Here is the target, a DUF3127 domain-containing protein from Allomuricauda: MDIDIIGVVHHKGEIETFGQNGFQKATVTMMTVEQNPQYYPVELWQHNTDLLDDLEEGKNYKIRCGLRGRIGETQNGSRAFLSLVGWKVTPL

And here is the starting binder, a nanobody: QVQLQESGGGLVQTGGSLRLSCKASGRTFSIGQMAWSRQAPGKQREFVASITWGKARKYYSGSVKGRFTVSRDNAKETVYLQMNDLKPEDSAVYYCAANFARLGEDGGVIPYYWGRGTQVTVSS

A model of the two together, with the target as the first chain:
């Protein structure tokens, strides 16, 4: 299931590497252009971290994202977690 | 169906070098990145190195950084691992892995497809 996040790049996070398998991820915070702005963390996984080079803070983009849901254990029991995983960038 | 074929493994003395290669074939999608992992007997598989296909961005585990170099040849759809200053603890089956751009999400911490592996043995 894919959705488009449309807005301005508010912040480009750094690439981080996790785990024994070397999973790479960066988070780009997208800010919507509307009366009450929303801030969406768009994660770029593995090879999609290359898309960071196509993004400039303060510039306007459409980022196509997959929805990734999972169950995680917390101190307060089992919870659902959702990630927006970007895989295509279109300048606007 | 994607096929990943590793080659270049073998027996080498401590301090020696080997070059592994892995060719991707039999697919309908663009390569996103290729990677190397390894597994020694009785141990969990561990990440070694990766390279993205677009920008050729490289990553290395701490245990191999400075000794191993990952590279790629886009035209041959092949990833390489140059292994220098080899140590007995580098002995393992080395696996090639790949993910792909079109359905471009890998769902986890590992690549989607794995090769059959090639044995590297470093003697003292």
């Amino acid at each position: 299931m894919d959705i488009d996040i449309i807005g301005v790049v508010h912040h480009k996070g750094e690439i981080e590497t996790f785990g024994q398998n070397g999973f790479q991820k960066a988070t780009v915070t997208m800010m919507t252009v509307e009366q009450n702005p929303q801030y969406y963390p768009v994660e770029l996984w593995q090879h999609n971290t290359d898309l960071l080079d196509d993004l400039e803070e303060g510039k306007n983009y459409k980022i196509r994202c997959g929805l990734r849901g999972r169950i995680g254990e917390t101190q307060n029991g089992s919870r659902a977690f959702l990630s927006l995983v970007g895989w295509k960038v279109t300048p606007l | 169906q994607v096929q990943l074929q590793e080659s270049g493994g073998g027996l080498v003395q401590t301090g020696g070098s080997l070059r592994l290669s892995c060719k991707a074939s039999g697919r309908t999608f663009s390569i996103g990145q290729m990677a190397w992992s390894r597994q020694a007997p009785g141990k969990q598989r561990e990440f070694v190195a990766s390279i993205t296909w677009g920008k050729a961005r490289k990553y290395y585990s701490g245990s191999v950084k400075g000794r191993f170099t990952v590279s790629r040849d886009n035209a041959k759809e092949t990833v390489y691992l140059q292994m220098n200053d080899l140590k007995p603890e580098d002995s393992a089956v080395y696996y090639c892995a790949a993910n792909f751009a079109r359905l471009g999400e890998d769902g986890g911490v590992i690549p989607y497809y794995w090769g059959r592996g090639t044995q590297v043995t470093v003697s003292s």

We number sequentially along each chain, without an antibody numbering scheme. The target's site includes a helical stretch from H47 to D54, with acidic D50, D53 and D54, alongside strand residues such as Q24, W45 and R68 and loop residues Q20, N21 and Q46. The binder's CDR2 faces the acids, while its CDR3 reaches H47 and R68. Every structure and effect here is computed rather than measured, with each outcome resting on how a model rates the predicted interface. Each candidate mutates the parent, the best binder so far.

We begin with K to R at position 55 and G to A at position 108. Against the target, this candidate is predicted to perform far worse than the parent. K55 lay against the target's D50 and D53, and G108 grazed its W45 and R68. Arginine keeps the charge, but the model cannot place this binder reliably, so neither mutation can be singled out.

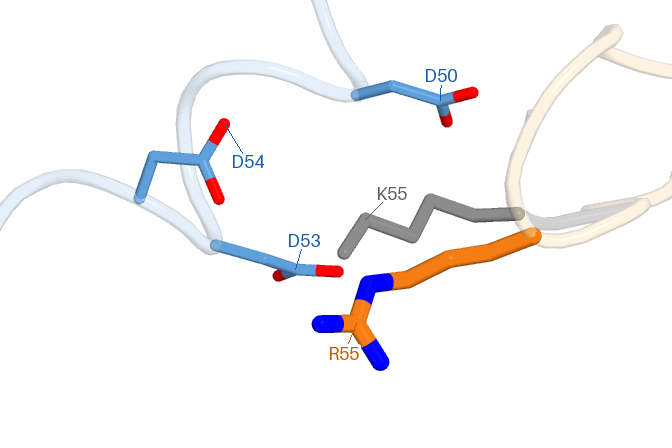
K to R at position 55, overlaid on the parent's pose near target D50, D53 and D54, with the old side chain gray, the new one orange and target residues blue. Only one of the repeated predictions is pictured each time, with dashes for its possible hydrogen bonds; the text follows the consensus of the predictions, so the two can differ.

Now take E to T at position 105 and D to S at position 106. Per the model, the pair probably lowers affinity. Both remove negative charge from CDR3, where E105 had no lasting contact and D106 brushed the target's R68. The new pose is too uncertain to explain the loss.

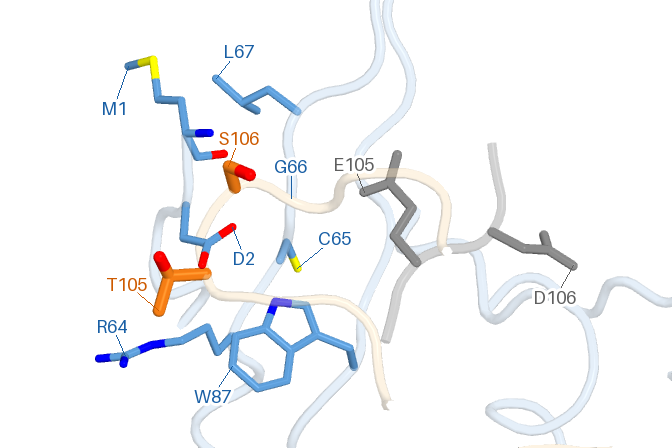
The mutations at 105 and 106, overlaid on the parent's pose near target residues including R64, G66 and W87.

With N to Y at position 99 and D to S at position 106, predicted affinity goes up. N99 hydrogen-bonded to the target's H47, whereas tyrosine rests against both Q46 and H47. S106 only skims the target's W87. The broad aromatic ring plausibly supplies the gain, though it is not tested alone. This candidate becomes the parent.

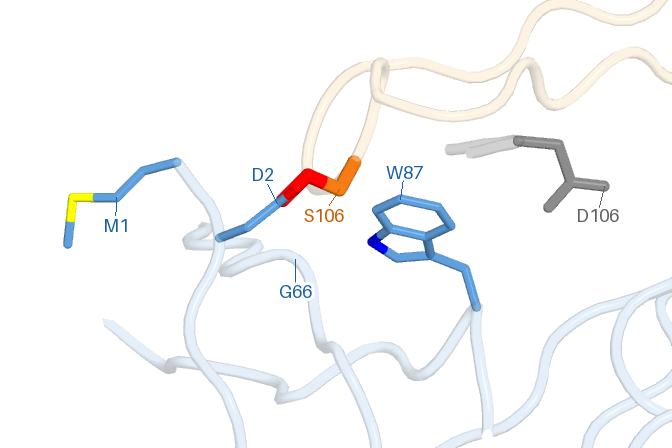
D to S at position 106 near target M1, D2, G66 and W87, with the old binder overlaid on the new pose.

When introduced together, G to F at position 32, Y to F at position 99 and I to M at position 110 sharply impair predicted binding. G32 sat at the edge of the target's H47, where a ring may not fit, and Y99 loses its hydroxyl. I110 had no regular partner. No dependable pose emerges to separate these effects.

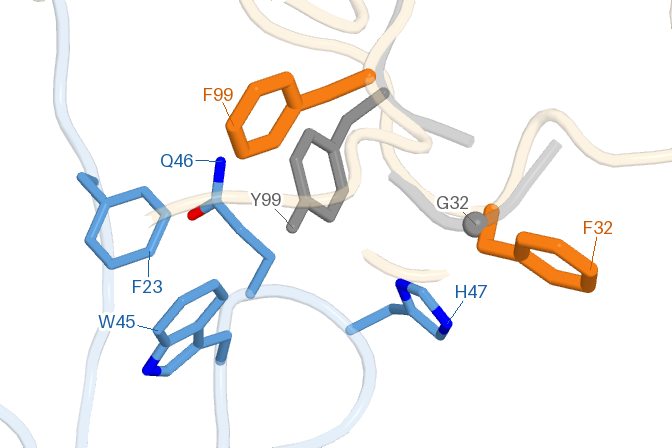
The phenylalanines at 32 and 99, overlaid on the parent's pose near target F23, W45, Q46 and H47.

Next come K to I at position 55, Y to A at position 99 and A to L at position 101. This candidate is expected to fare much worse than the parent. The pose is unresolved, but isoleucine cannot make K55's salt bridge to the target's D54, and alanine lacks the ring that covered Q46 and H47. Position 101, also beside H47, gains bulk.

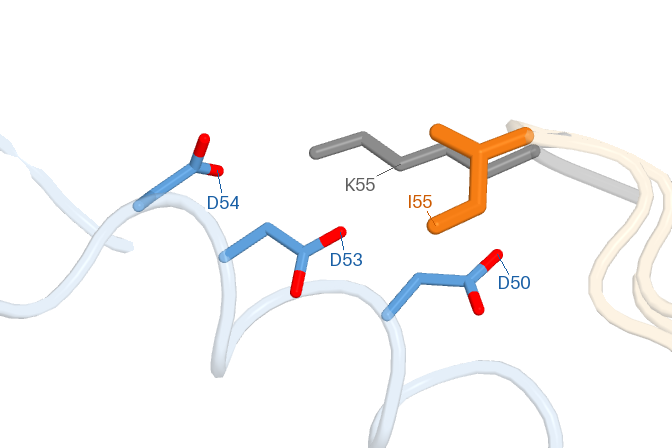
K to I at position 55, with target D50, D53 and D54.

Consider K to R at position 55, Y to D at position 99 and Y to A at position 112. The model suggests much lower affinity and offers no trustworthy pose. Y112 had no stable contact. Trading the ring beside the target's Q46 and H47 for a short acid may be costly, as may reshaping K55's link to D54.

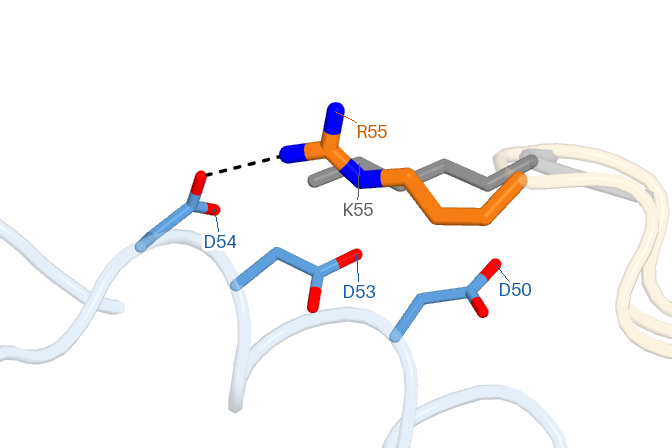
K to R at position 55, with target D50, D53 and D54.

For A to R at position 101, L to P at position 103 and Y to A at position 112, predicted affinity falls steeply. Only A101 touched the target, lightly at H47, and the new placement is uncertain. Arginine could crowd that spot, while proline could distort CDR3 by restricting its backbone.

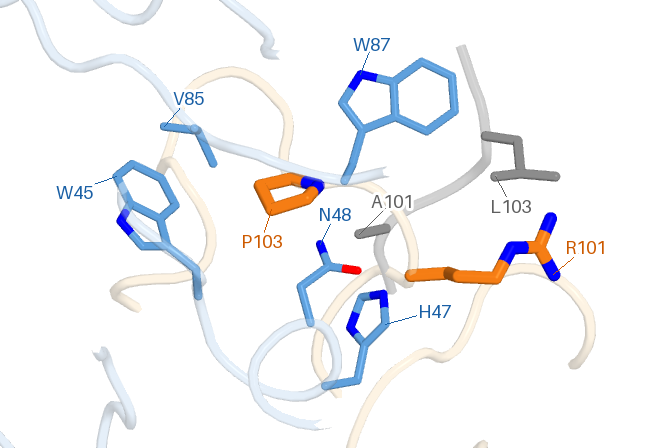
The mutations at 101 and 103, overlaid on the parent's pose near target residues including W45, H47 and N48.

Introducing R to W at position 57 and G to N at position 108 greatly weakens modelled binding. R57 lay against the target's I15 and formed salt bridges with D50 and D53, while G108 had no consistent contact. We have no reliable new pose, but neutral tryptophan cannot replace those charge pairs.

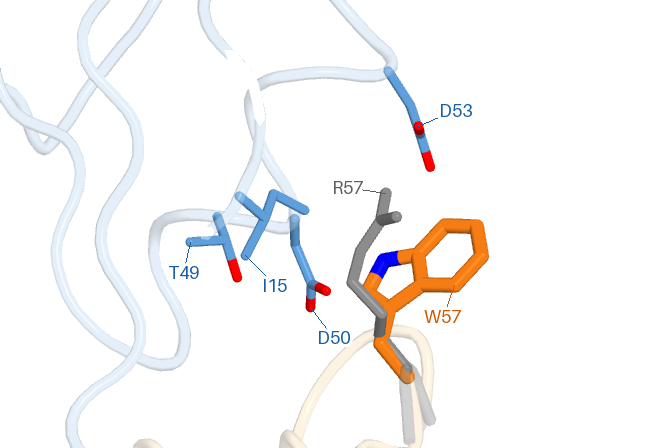
R to W at position 57, overlaid on the parent's pose near target I15, T49, D50 and D53.

Now we have T to D at position 52, K to L at position 55, Y to F at position 99 and S to T at position 106. The candidate is predicted to do far worse than the parent, with no settled pose. T52 hydrogen-bonded to the target's D50, so an aspartate there probably meets repulsion just as K55's positive charge disappears. The subtler CDR3 mutations cannot be judged separately.

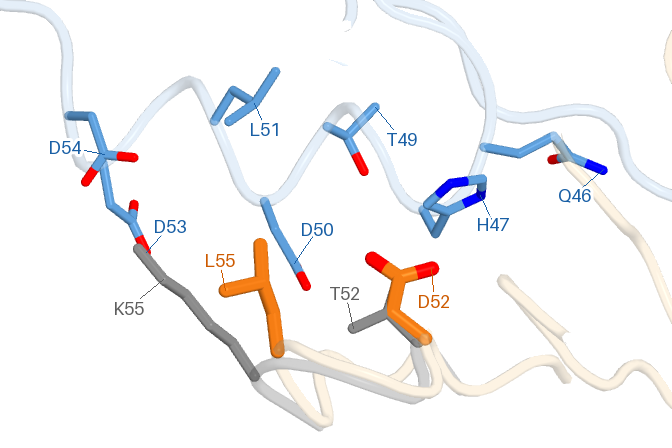
The mutations at 52 and 55, overlaid on the parent's pose near target residues including H47, D50, D53 and D54.

Take I to V at position 31, W to M at position 53, G to A at position 108 and V to D at position 109. According to the model, these probably boost affinity. Positions 31 and 53 remain out of contact. Positions 108 and 109, previously unengaged, now meet the target: alanine nestles against W45 and R68, and aspartate forms a salt bridge with R68.

The binder's S106 also gains hydrogen bonds to the target's N48 and R68. A better seated CDR3 is the likely explanation, and all four mutations carry forward.

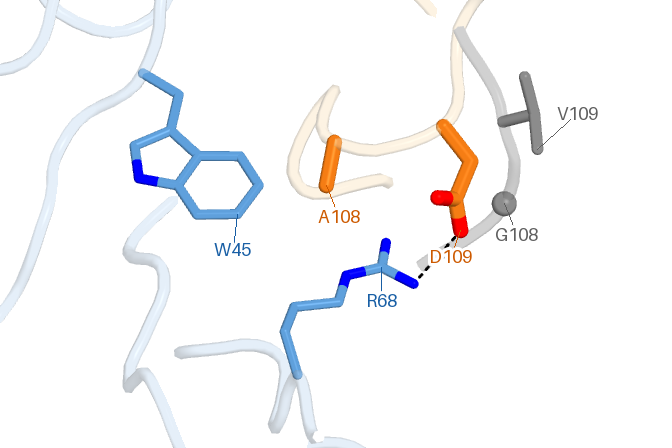
The mutations at 108 and 109 near target W45 and R68, with the old binder overlaid on the new pose.

With Y to Q at position 59, Y to F at position 99 and F to W at position 100, predicted affinity drops sharply. Y59 lay against the target's I15 and Q24 and hydrogen-bonded to T49; glutamine keeps only Q24. F99 merely grazes the target's N21 and Q46, where tyrosine sat firmly against Q46, and position 100 stays marginal. Both tyrosines may matter.

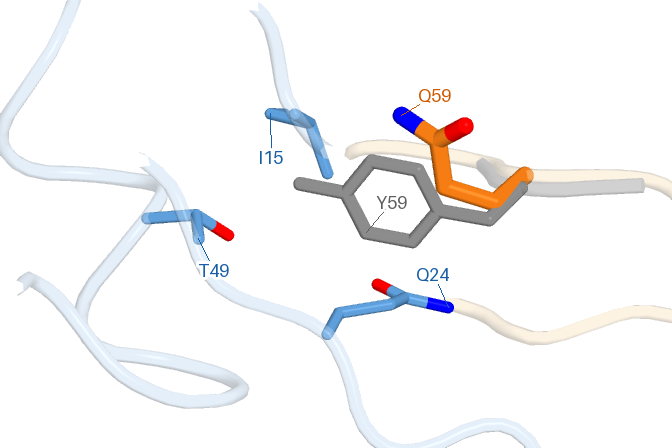
Y to Q at position 59, with target I15, Q24 and T49.

Together, A to G at position 56, E to T at position 105 and Y to A at position 112 improve predicted binding. G56 and T105 only brush the target's D50 and R68, respectively, and position 112 gives up a hydrogen bond to Q46. S106 loses its hydrogen bonds too.

The gain may come from CDR3 settling differently: the binder's Y99 now bonds to the backbone of target N21, the A101 backbone bonds to H47, and L103 leans on W45. This is our new parent. The mutations at 105 and 112 both appeared in losing candidates, so a combination's result need not apply to each member.

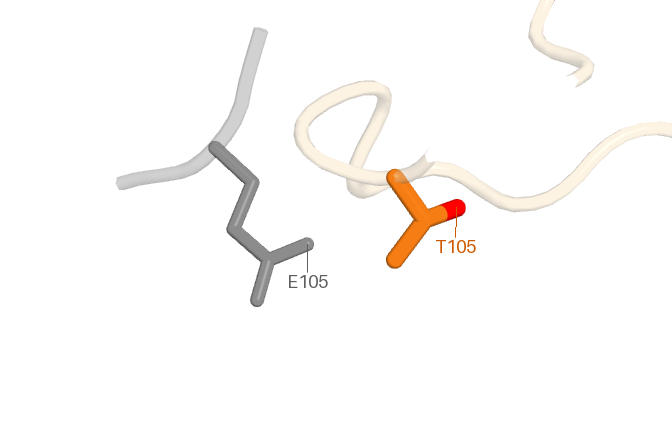
E to T at position 105, with the old binder overlaid on the new pose and no target residue close enough to draw.

Next are S to G at position 30, K to R at position 55 and K to A at position 58. This candidate is computed to perform far below the parent. Positions 30 and 58 have no contacts before or after. R55 keeps the target's D50 and D54 but leaves D53, and the binder's L103 comes away from W45 and H47, which may contribute.

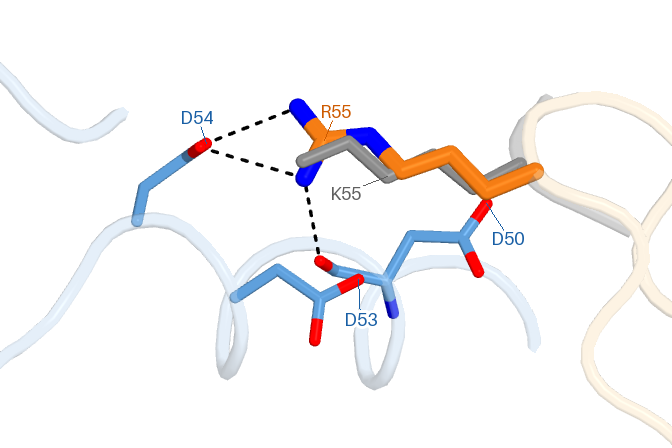
K to R at position 55, with target D50, D53 and D54.

Pair K to R at position 55 with R to P at position 102, and the model points to much lower affinity. The salt bridge from 55 moves from the target's D54 to D53, position 102 stays unengaged, and the binder's R45 loses its backbone bond to target Q20. These modest shifts do not clearly explain so large a loss.

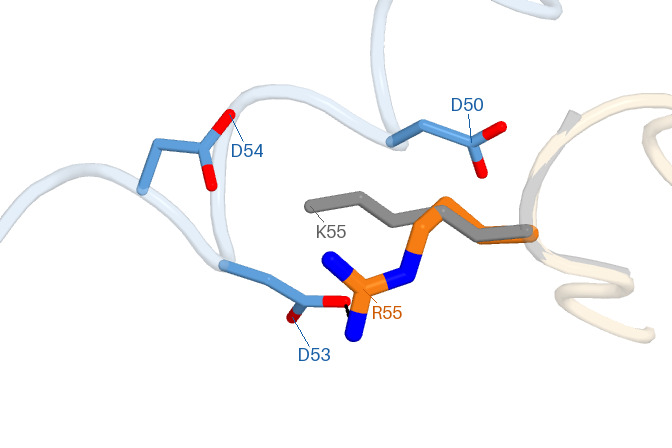
K to R at position 55, with target D50, D53 and D54.

For S to G at position 30 and A to R at position 101, expected affinity goes down markedly. Position 30 remains off the interface. A101's backbone bond to the target's H47 gives way to a glancing contact, and the bonds to target Q20 and N21 from binder R45 and Y99 vanish. The long side chain may unseat the loop.

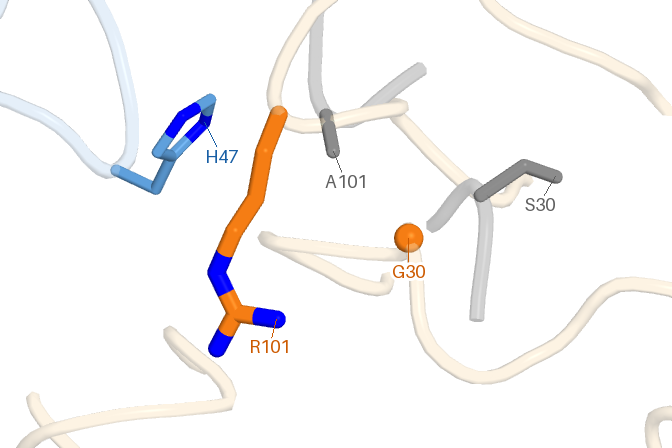
The mutations at 101 and 30, with target H47.

Introducing F to S at position 29, K to A at position 58, A to R at position 101 and P to T at position 111 impairs predicted binding. Positions 29 and 58 stay clear of the target. R101 lies against its H47 without alanine's backbone bond, and position 111 loses N21. The pose shifts, and new contacts from the binder's I110 to target F23 and W45 apparently do not compensate.

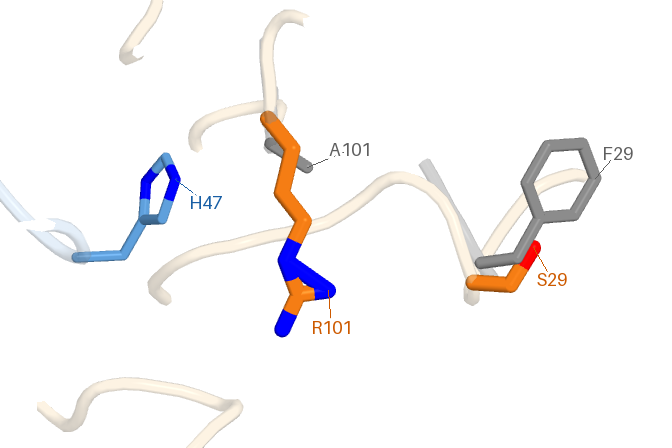
The mutations at 101 and 29, with target H47.

Now consider K to Y at position 55, G to N at position 56, R to N at position 57 and A to L at position 108. The prediction is far worse than for the parent, and the binder cannot be placed with confidence. Both positive charges paired with the target's D53 and D54 are gone, a plausible cause. Leucine may also crowd the target's W45, where alanine fitted.

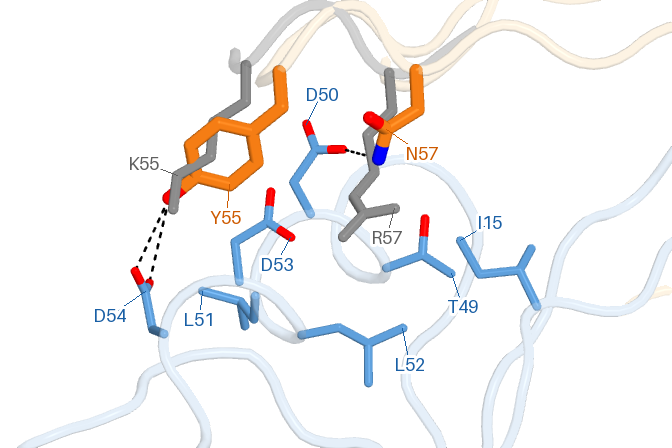
The mutations at 55 and 57, overlaid on the parent's pose near target residues including T49, D50, D53 and D54.

With A to I at position 108 and P to Y at position 111, the model suggests lower affinity. Isoleucine keeps the target's W45 and reaches V85 and W87, but its backbone bond moves from Q46 to R68, and position 111 loses N21. In the shifted pose, binder D109 regains its salt bridge to R68, while binder R45 and Y99 lose their bonds to Q20 and N21. Extra hydrophobic contact seems not to repay the displacement.

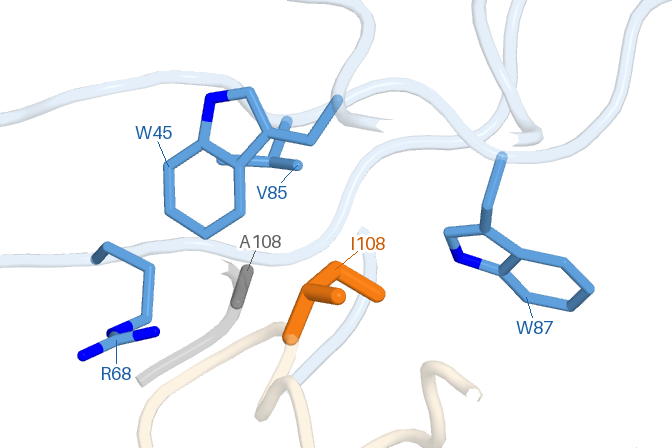
A to I at position 108 near target W45, R68, V85 and W87, with the old binder overlaid on the new pose.

The best design overall is therefore the parent that gained G56, T105 and A112: QVQLQESGGGLVQTGGSLRLSCKASGRTFSVGQMAWSRQAPGKQREFVASITMGKGRKYYSGSVKGRFTVSRDNAKETVYLQMNDLKPEDSAVYYCAAYFARLGTSGADIPAYWGRGTQVTVSS

It also carries V31, M53, Y99, S106, A108 and D109. It is predicted to bind far better than the start, with moderate confidence in the interface.

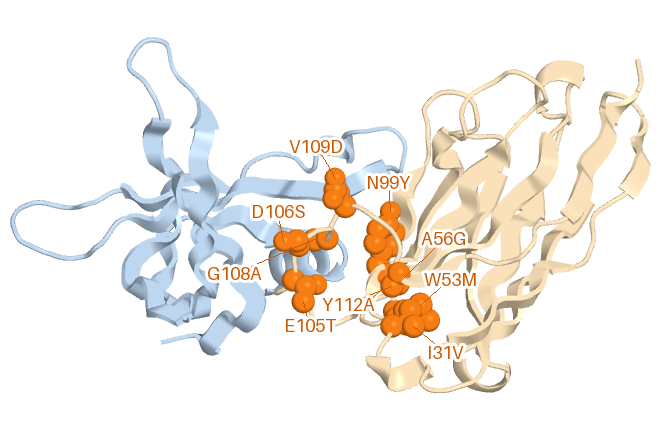
The whole final complex, with the target pale blue, the binder pale orange and side chains that differ from the start as orange spheres.

So what does this target want? At its acidic helix, the predictions favor positive and hydrogen-bonding partners in CDR2: K55 for the target's D54, R57 for D53, T52 for D50, and Y59 bonding to T49 while covering I15 and Q24. The binder's Q33 meets target Q24, Q46 and H47, and its framework R45 and F47 hold target Q20 through backbone bonds.

In CDR3, they favor tyrosine at 99, reaching the target's N21, small alanines at 101 and 108, whose backbones bond to H47 and Q46, and hydrophobic L103 against W45. Binder P111 and D109 also meet N21, with D109 lying against F23 instead of pairing with R68.

The predictions argue against removing CDR2's positive charges, adding an acid at 52, replacing either interface tyrosine, or putting bulky side chains at 101 and 108. Even arginine at 55 appears only in losing candidates. Since no mutation was tried alone, these preferences are inferences from combinations.